Designing a minibinder for RsmD

The target is the 16S rRNA (guanine(966)-N(2))-methyltransferase RsmD from Bacteroidota.

Target sequence: MRIIGGFHKKRQITLPSKIDISPTTDFAKEALFNILRYYTDFIDIDVLDLFSGTGNLSYEFASRGAKNVIAIEKDEFWYKFILQNIEKIKLQSISVYQVDAFQYIANSYDRFDIIFADPPYNIENIEKIPDLIFDNKLLNDEGLLIIEHSAKISFQNHPRLIDHRAYGKVNFSFFQ

Starting binder, the first template: MKEIITKEEALKLFEEAKKKYPKIEKYDRGNFYIVVYSNDDERVIFFIFKSDGKIFLDAEFSKKVNGKWKFVGERDYLIE

Predicted structure:
Amino acid sequence: MRIIGGFHKKRQITLPSKIDISPTTDFAKEALFNILRYYTDFIDIDVLDLFSGTGNLSYEFASRGAKNVIAIEKDEFWYKFILQNIEKIKLQSISVYQVDAFQYIANSYDRFDIIFADPPYNIENIEKIPDLIFDNKLLNDEGLLIIEHSAKISFQNHPRLIDHRAYGKVNFSFFQ
Amino acid sequence: MKEIITKEEALKLFEEAKKKYPKIEKYDRGNFYIVVYSNDDERVIFFIFKSDGKIFLDAEFSKKVNGKWKFVGERDYLIE
């Protein structure tokens, strides 16, 4: 996978040869960040990356100048993978925590300008994530929640939904 | 679009930005440095970093539309 913009653009991050998670494709990530340029300034923002996986989006936000990126990853292997890449690339704005994403949401006092969530498709309660984020007040004023999901999930009736984009099988829903 | 420039040409880019834009903000991210030059309507952001012994200068240009910065364009430089 490749960092597309900012300081580390075109840098490749080598994935393990056998992986059990599917990172966001370079195409979908490029499309996402082309949209985000029109919603937010990447400089000096606070970012939460729930279900961080390989750290793909965390590296991108940090490379584009984000002030703080908090990456949440429950799996020990992927937590350590992110730690190693932070050290190797020297992405000083990223902090990674090995904790359950729903536990983090429930217990955090921090506020963010961008929250990104790419939950595993087999996890229960994907549809509840927007309500949990807003009920726990994790977004700053004008902050943006982005959820990556399959076409099988719809947020069409959610009152906070402001946009939805599909790129192949990858869907992004945007909330304010 | 990457363009090769001299150190003197890069310094001129900063001096021209400083003359045009009175507000200056600086951010140190460790392995890269950000300088933001802006006025009420326009902004240029310079990312300065070193990779493989070479110094790069990436510029992003924005205009303020309805109180928010909107991306307009970019130019990338290699300093030799």
């Amino acid at each position: 996978m490749r960092i597309i913009g900012g300081f580390h653009k075109k840098r490749q991050i080598t994935l393990p040869s056998k992986i059990d998670i599917s990172p966001t494709t370079d195409f979908a990530k490029e499309a996402l960040f082309n949209i985000l340029r029109y919603y937010t300034d990447f400089i000096d923002i606070d970012v939460l990356d729930l279900f961080s996986g390989t750290g793909n989006l965390s590296y991108e936000f940090a490379s584009r100048g984000a002030k703080n990126v908090i990456a949440i990853e429950k799996d020990e292997f992927w937590y350590k993978f992110i730690l190693q890449n932070i050290e190797k690339i020297k992405l000083q704005s990223i902090s990674v925590y090995q904790v359950d994403a729903f536990q983090y949401i429930a217990n955090s006092y921090d506020r963010f300008d961008i929250i990104f969530a790419d939950p595993p498709y087999n996890i229960e309660n994907i549809e509840k994530i927007p309500d949990l984020i807003f009920d726990n007040k994790l977004l700053n004023d004008e902050g943006l929640l982005i959820i990556e999901h399959s076409a099988k999930i719809s947020f069409q009736n959610h009152p906070r939904l402001i946009d939805h984009r599909a790129y192949g099988k990858v869907n992004f829903s945007f909330f304010q | 679009m990457k363009e090769i420039i001299t150190k003197e040409e890069a310094l001129k880019l900063f001096e021209e930005a400083k003359k045009k834009y009175p507000k200056i903000e600086k951010y140190d991210r460790g392995n890269f440095y950000i300088v933001v030059y802006s006025n009420d309507d326009e902004r240029v952001i310079f990312f300065i970093f070193k990779s493989d012994g070479k110094i790069f200068l990436d510029a992003e240009f924005s205009k303020k539309v309805n109180g928010k910065w909107k991306f307009v364009g970019e130019r990338d430089y290699l300093i030799e």

All structures here are computed rather than measured, as is every verdict on whether a change strengthens, weakens or preserves binding.

If p.Phe32Asn were the only difference from the template, would binding stay the same?

Prediction: No, it would increase. Phe32, on the binder's third strand, lies against the target's Phe7 and Gly65. Asparagine still touches Phe7 and adds a hydrogen bond to the backbone of target Lys90, which binder Asn31 gives up. Binder Ile34 and Phe47 also settle against Phe7, so the smaller residue may let its neighbours fit more closely. This design becomes the template.

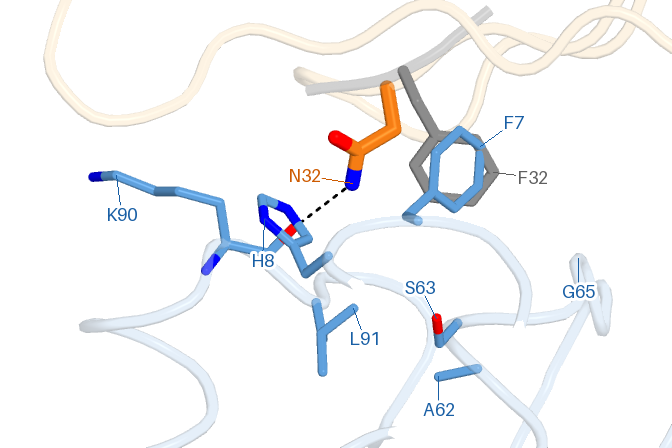
p.Phe32Asn near target Phe7, Gly65 and Lys90, with the old side chain gray, the new one orange and target residues blue. Only one of the repeated predictions is pictured each time, with dashes for its possible hydrogen bonds; the discussion ignores those that don't recur across predictions.

Do p.Glu60Val and p.Phe71Leu together reduce the binder's affinity?

Prediction: Yes, affinity seems to decrease. On the fifth strand, Glu60 only grazes target Arg37, and valine makes no lasting contact. On the sixth, leucine keeps the contact of Phe71 with Arg37, adds a backbone hydrogen bond to it and reaches target Asp41. However, binder Tyr27 and Ile34 leave target Ile43, which may outweigh those gains. Neither change can be blamed alone, and the template stays.

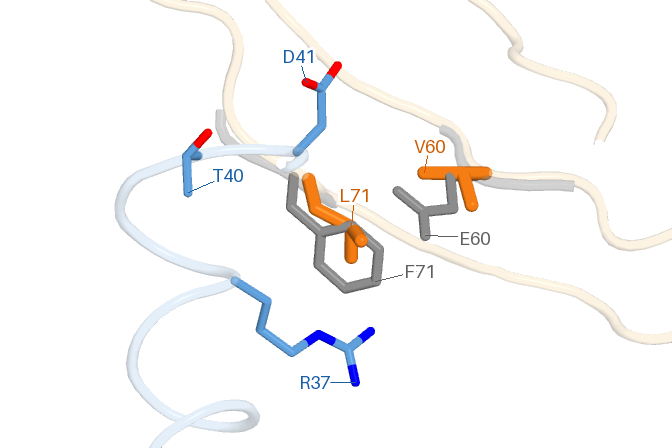
p.Glu60Val and p.Phe71Leu near target Arg37 and Asp41, with the old binder laid onto the new pose.

If we introduce p.Phe49Arg, should we expect the binder to improve?

Prediction: No, expect a decline. Phe49, on the fourth strand, rests against target Phe7 and His8. Arginine keeps touching Phe7 and hydrogen-bonds to its backbone, but loses His8. A flexible, charged side chain is probably a poorer partner for these rings than another ring is. Phe49 remains.

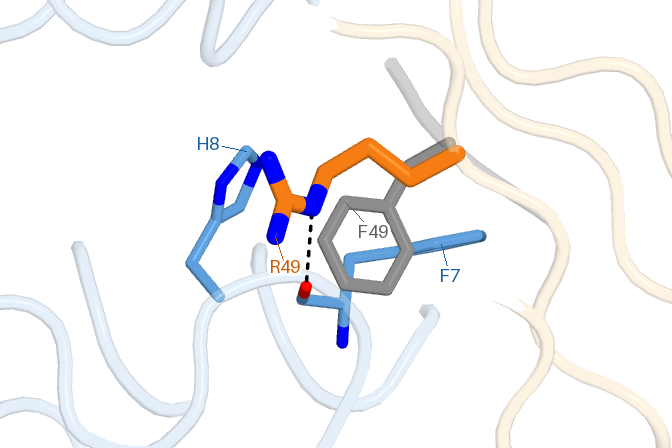
p.Phe49Arg beside target Phe7 and His8.

With p.Phe71Gln as the sole change, would binding hold steady?

Prediction: No, it would increase. Phe71 leans on target Arg37, whereas glutamine only brushes it, and binder Arg43 now sits near that same positive charge. These contacts do not explain the gain, although a polar amide may suit the charged surroundings better than a phenyl ring. The change joins Asn32 in the template.

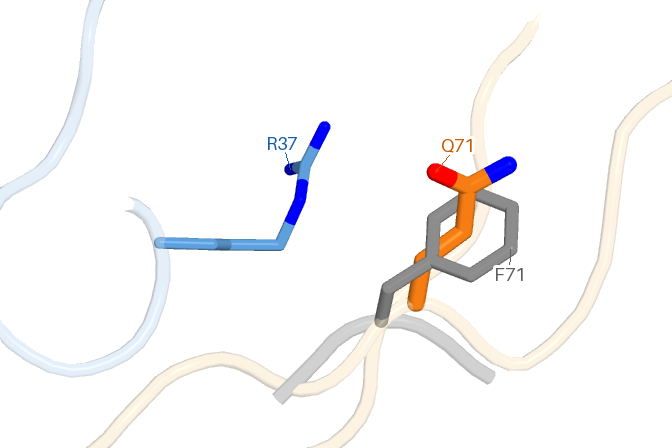
p.Phe71Gln beside target Arg37.

Does combining p.Tyr33Asn with p.Phe47Val weaken binding?

Prediction: Yes, affinity seems to fall sharply, and the binder can no longer be placed reliably on the target. In the template, Tyr33 on the third strand hardly meets target Phe7, while Phe47 on the fourth covers Gly6 and Phe7. Removing both rings could cost interface packing or unsettle the binder's sheet, but their effects cannot be separated. Neither change is kept.

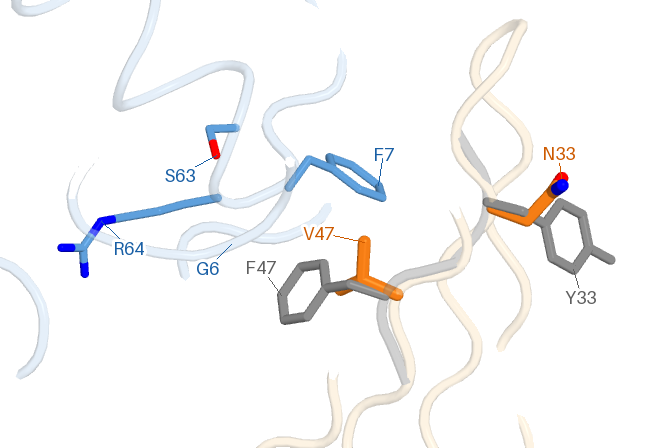
p.Tyr33Asn and p.Phe47Val near target Gly6 and Phe7, with the variant laid onto the earlier design's pose.

Should we expect an improvement from p.Phe49Arg now that the template carries Gln71?

Prediction: No, expect a decline. This time arginine touches both target Phe7 and His8, as phenylalanine does, and again bonds to the Phe7 backbone. Elsewhere, the binder loop holding Arg29 and Asn31 loses its links to target Ala66, Lys90 and Gln92. Losing His8 therefore cannot be the whole explanation for arginine's showing; the ring may also help seat the binder. The template is unchanged.

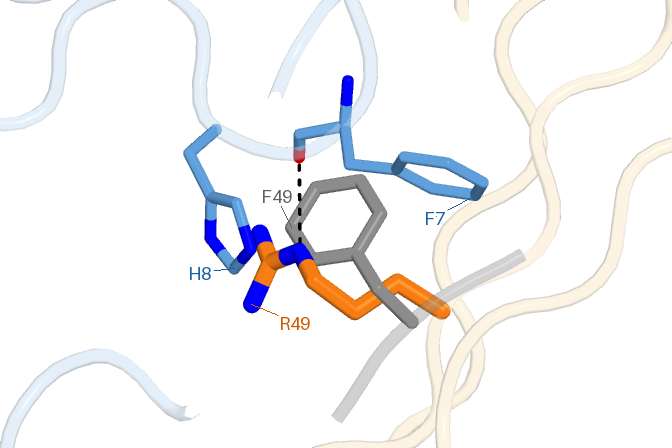
p.Phe49Arg in the Gln71 template, with target Phe7 and His8.

If only p.Ile34Asn set a design apart from the template, would binding be preserved?

Prediction: No, it would decrease greatly, with no trustworthy binding pose. Ile34, on the third strand, touches target Phe7, Ile43 and Gly65, spanning a largely nonpolar patch. An amide there would probably shed water without finding hydrogen-bond partners in return. Isoleucine also favours strands more than asparagine does. Ile34 stays.

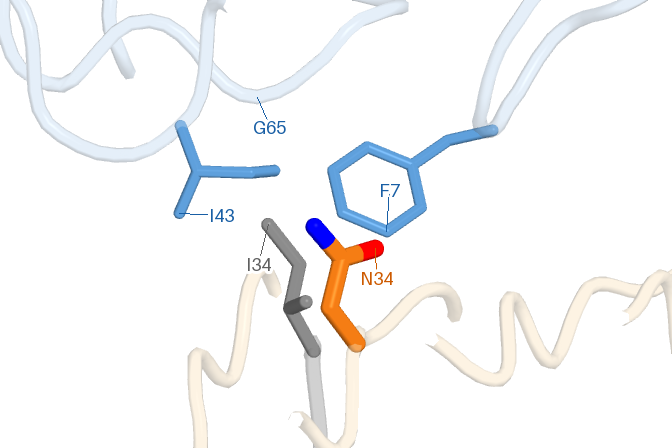
p.Ile34Asn among target Phe7, Ile43 and Gly65.

Does p.Glu74Pro lower affinity for the target?

Prediction: Yes, affinity seems to drop steeply. Glu74, on the sixth strand, forms a salt bridge with target Lys9, and the proline design yields no dependable pose. Proline removes the charge and also lacks the backbone NH used in strand pairing, so both the interface and the fold may suffer. It is not adopted.

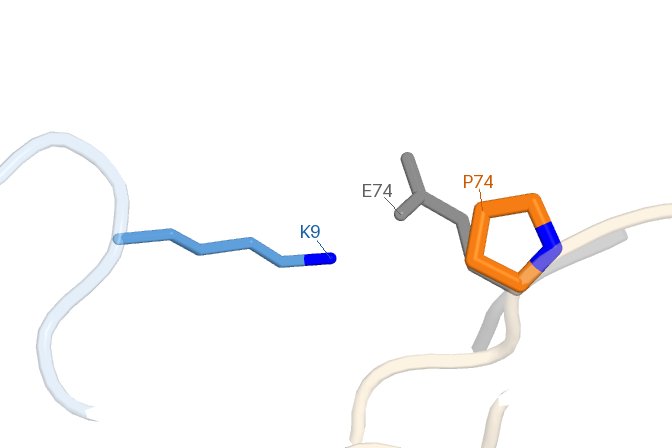
p.Glu74Pro near target Lys9.

If we introduce p.Lys50Arg and p.Glu74Leu, should the binder get better?

Prediction: No, expect a large decline. Lys50, on the fourth strand, just skims target His8, and arginine finds no stable partner. Leucine gives up the salt bridge to target Lys9 without replacing it, and binder contacts with target Gly65, Lys90 and Ile43 also go. Together with the proline result, this suggests that the acid at 74 matters, though Arg50 may share the blame. Both changes are dropped.

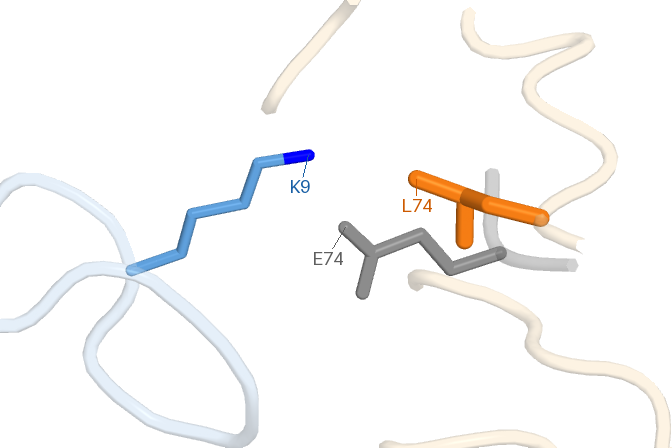
p.Glu74Leu near target Lys9, with the old binder laid onto the new pose.

Would binding remain the same with p.Arg29Ser alone?

Prediction: No, it would decrease greatly. From its binder loop, Arg29 forms a salt bridge with target Asp44, hydrogen-bonds to the backbone of Gly65 and Ala66, and lies along Lys67. Serine manages only a faint touch on target Ser93, and binder Asn31 and Asn32 lose their hold on target Lys90 and Gln92. Serine seems too short to anchor this loop. The template keeps Arg29.

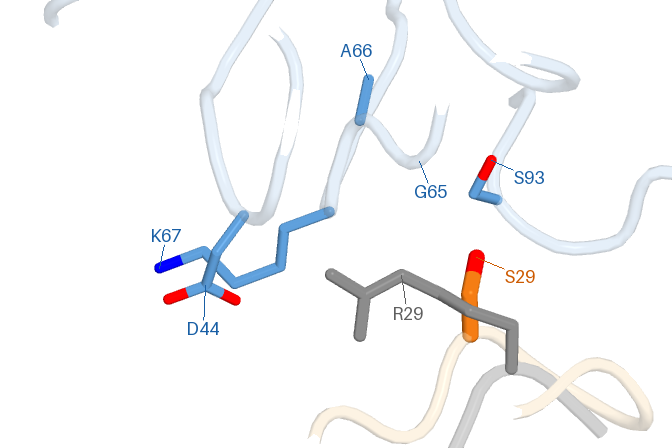
p.Arg29Ser with target Asp44, Gly65, Ala66, Lys67 and Ser93.

Does p.Phe49Ile cost the binder affinity?

Prediction: Yes, affinity seems to decrease a great deal. Isoleucine retains the contact with target Phe7 but not His8, and binder Asn31 and Asn32 again let go of target Lys90 and Gln92. Since arginine also fares worse here, the position appears to need the broad, flat shape of a ring, and hydrophobicity alone is not enough. Phe49 is retained.

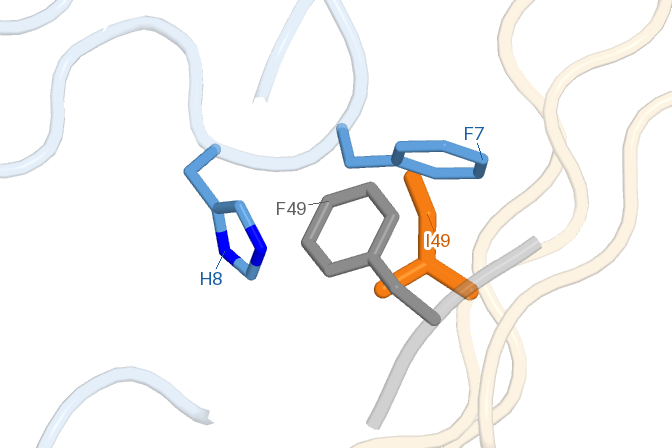
p.Phe49Ile beside target Phe7 and His8.

If we make p.Arg29Tyr and p.Ser51Glu together, should we expect an improvement?

Prediction: Yes, a large improvement is expected. Tyrosine gives up the salt bridge with target Asp44, but keeps a hydrogen bond to the Gly65 backbone and lies across Gly65, Ala66 and Lys67. On the fourth strand, Ser51 hydrogen-bonds to target Arg11; glutamate turns that into a salt bridge and also bonds to His8. Either change could drive the gain. Set beside the serine result, this suggests that reach matters more than charge at 29. Both enter the template.

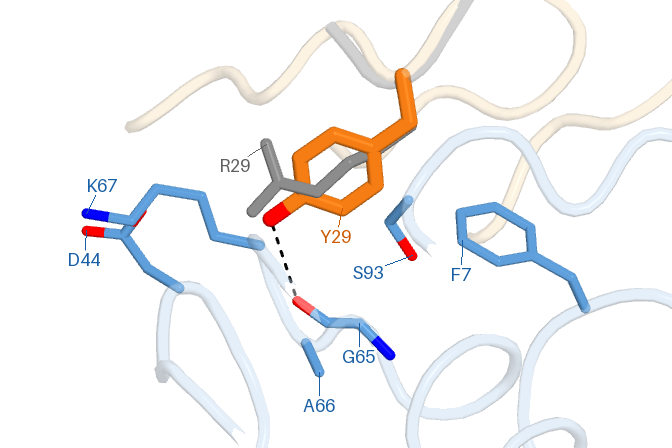
p.Arg29Tyr with target Asp44, Gly65, Ala66 and Lys67.

If p.Phe49Arg and p.Asp58Asn were the only differences from this template, would binding stay level?

Prediction: No, it would decrease greatly. Arg49 keeps touching target Phe7 but trades His8 for Lys9, bringing like charges together. Asp58, on the fifth strand, has only glancing contact with target Gly6 and Lys9, and asparagine has none that persists. Adding a positive charge while removing a negative one probably suits this basic stretch poorly, though the share of Asn58 is unknown. The template stands.

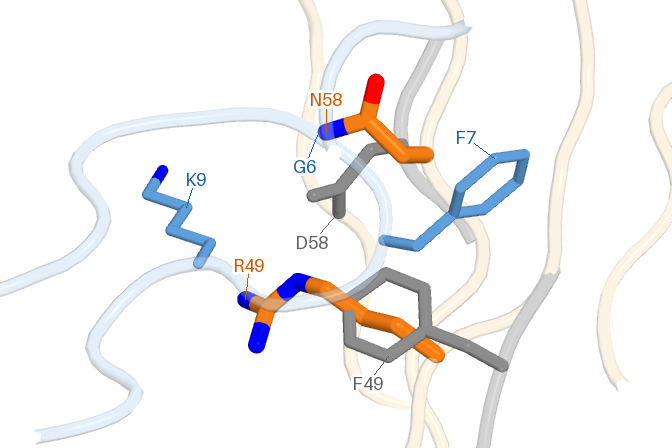
p.Phe49Arg and p.Asp58Asn near target Gly6, Phe7 and Lys9, with the old binder laid onto the new pose.

Does p.Asp76Tyr reduce affinity?

Prediction: Yes, affinity seems to fall a long way. Asp76, on the sixth strand, forms a salt bridge with target Lys9. Tyrosine rests against the lysine but cannot balance its charge. Binder Tyr29 also slips from target Ala66 and Lys67, and Asn31 from Lys90, so the salt bridge may help steady the whole pose. Asp76 is kept.

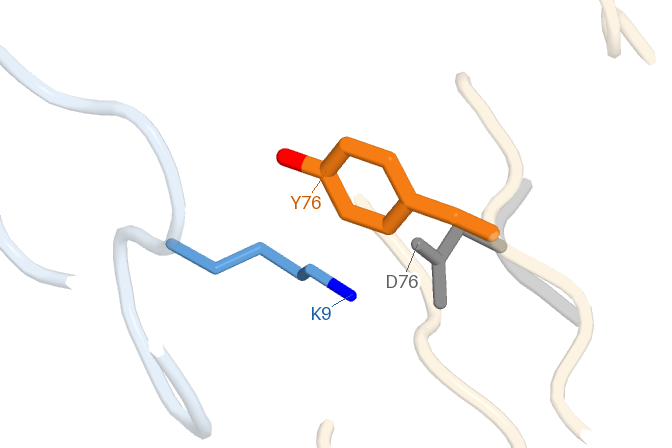
p.Asp76Tyr beside target Lys9.

If we introduce p.Ile34Asn with p.Asp76Asn, should we expect a better binder?

Prediction: No, expect a severe decline, with no credible placement on the target. The changes remove the nonpolar side chain that meets target Phe7 and Ile43, and an acid that pairs with Lys9. Asn34 alone has a similar effect in an earlier template, so this design says little about Asn76. Neither is carried forward.

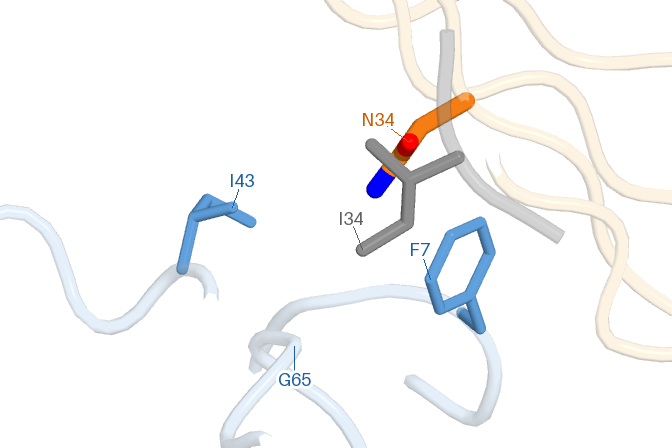
p.Ile34Asn among target Phe7, Ile43 and Gly65.

The best design overall carries p.Arg29Tyr, p.Phe32Asn, p.Ser51Glu and p.Phe71Gln. It is predicted to bind far better than the starting binder, with a confidently modelled interface.

Final sequence: MKEIITKEEALKLFEEAKKKYPKIEKYDYGNNYIVVYSNDDERVIFFIFKEDGKIFLDAEFSKKVNGKWKQVGERDYLIE

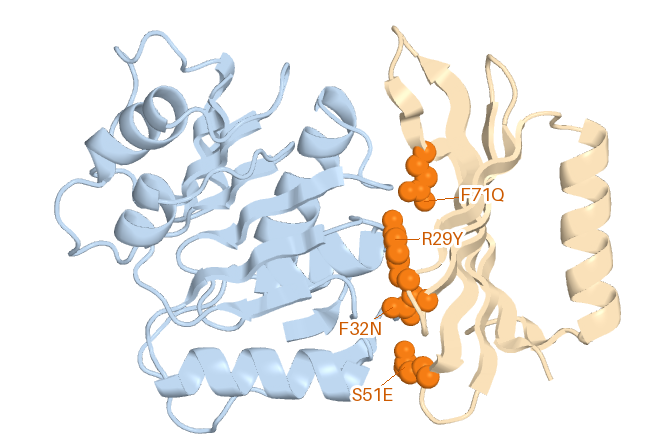
The whole final complex, with the target pale blue, the binder pale orange and side chains that differ from the start as orange spheres.

What does this target want from a binder?

The predictions favor a nonpolar centre over target Phe7, His8 and Ile43. Binder Ile34 and an aromatic Phe49 are the best-supported parts of it, with Tyr27, Ile45 and Phe47 also making contact. Around that centre they favor acids facing the target's basic residues: Glu74 and Asp76 for Lys9, Glu51 for Arg11 and Glu60 for Arg37, though the last two positions change only alongside others.

They also favor a long side chain at binder position 29 to reach target Gly65 through Lys67, and amides at 32 and 71. In the final model, Asn32 hydrogen-bonds to target His8 and the Lys90 backbone, and Gln71 to Arg37.

The changes to avoid, on these predictions, are a polar residue such as asparagine at 34, arginine or isoleucine at 49, a short side chain at 29, and the loss of either acid facing target Lys9.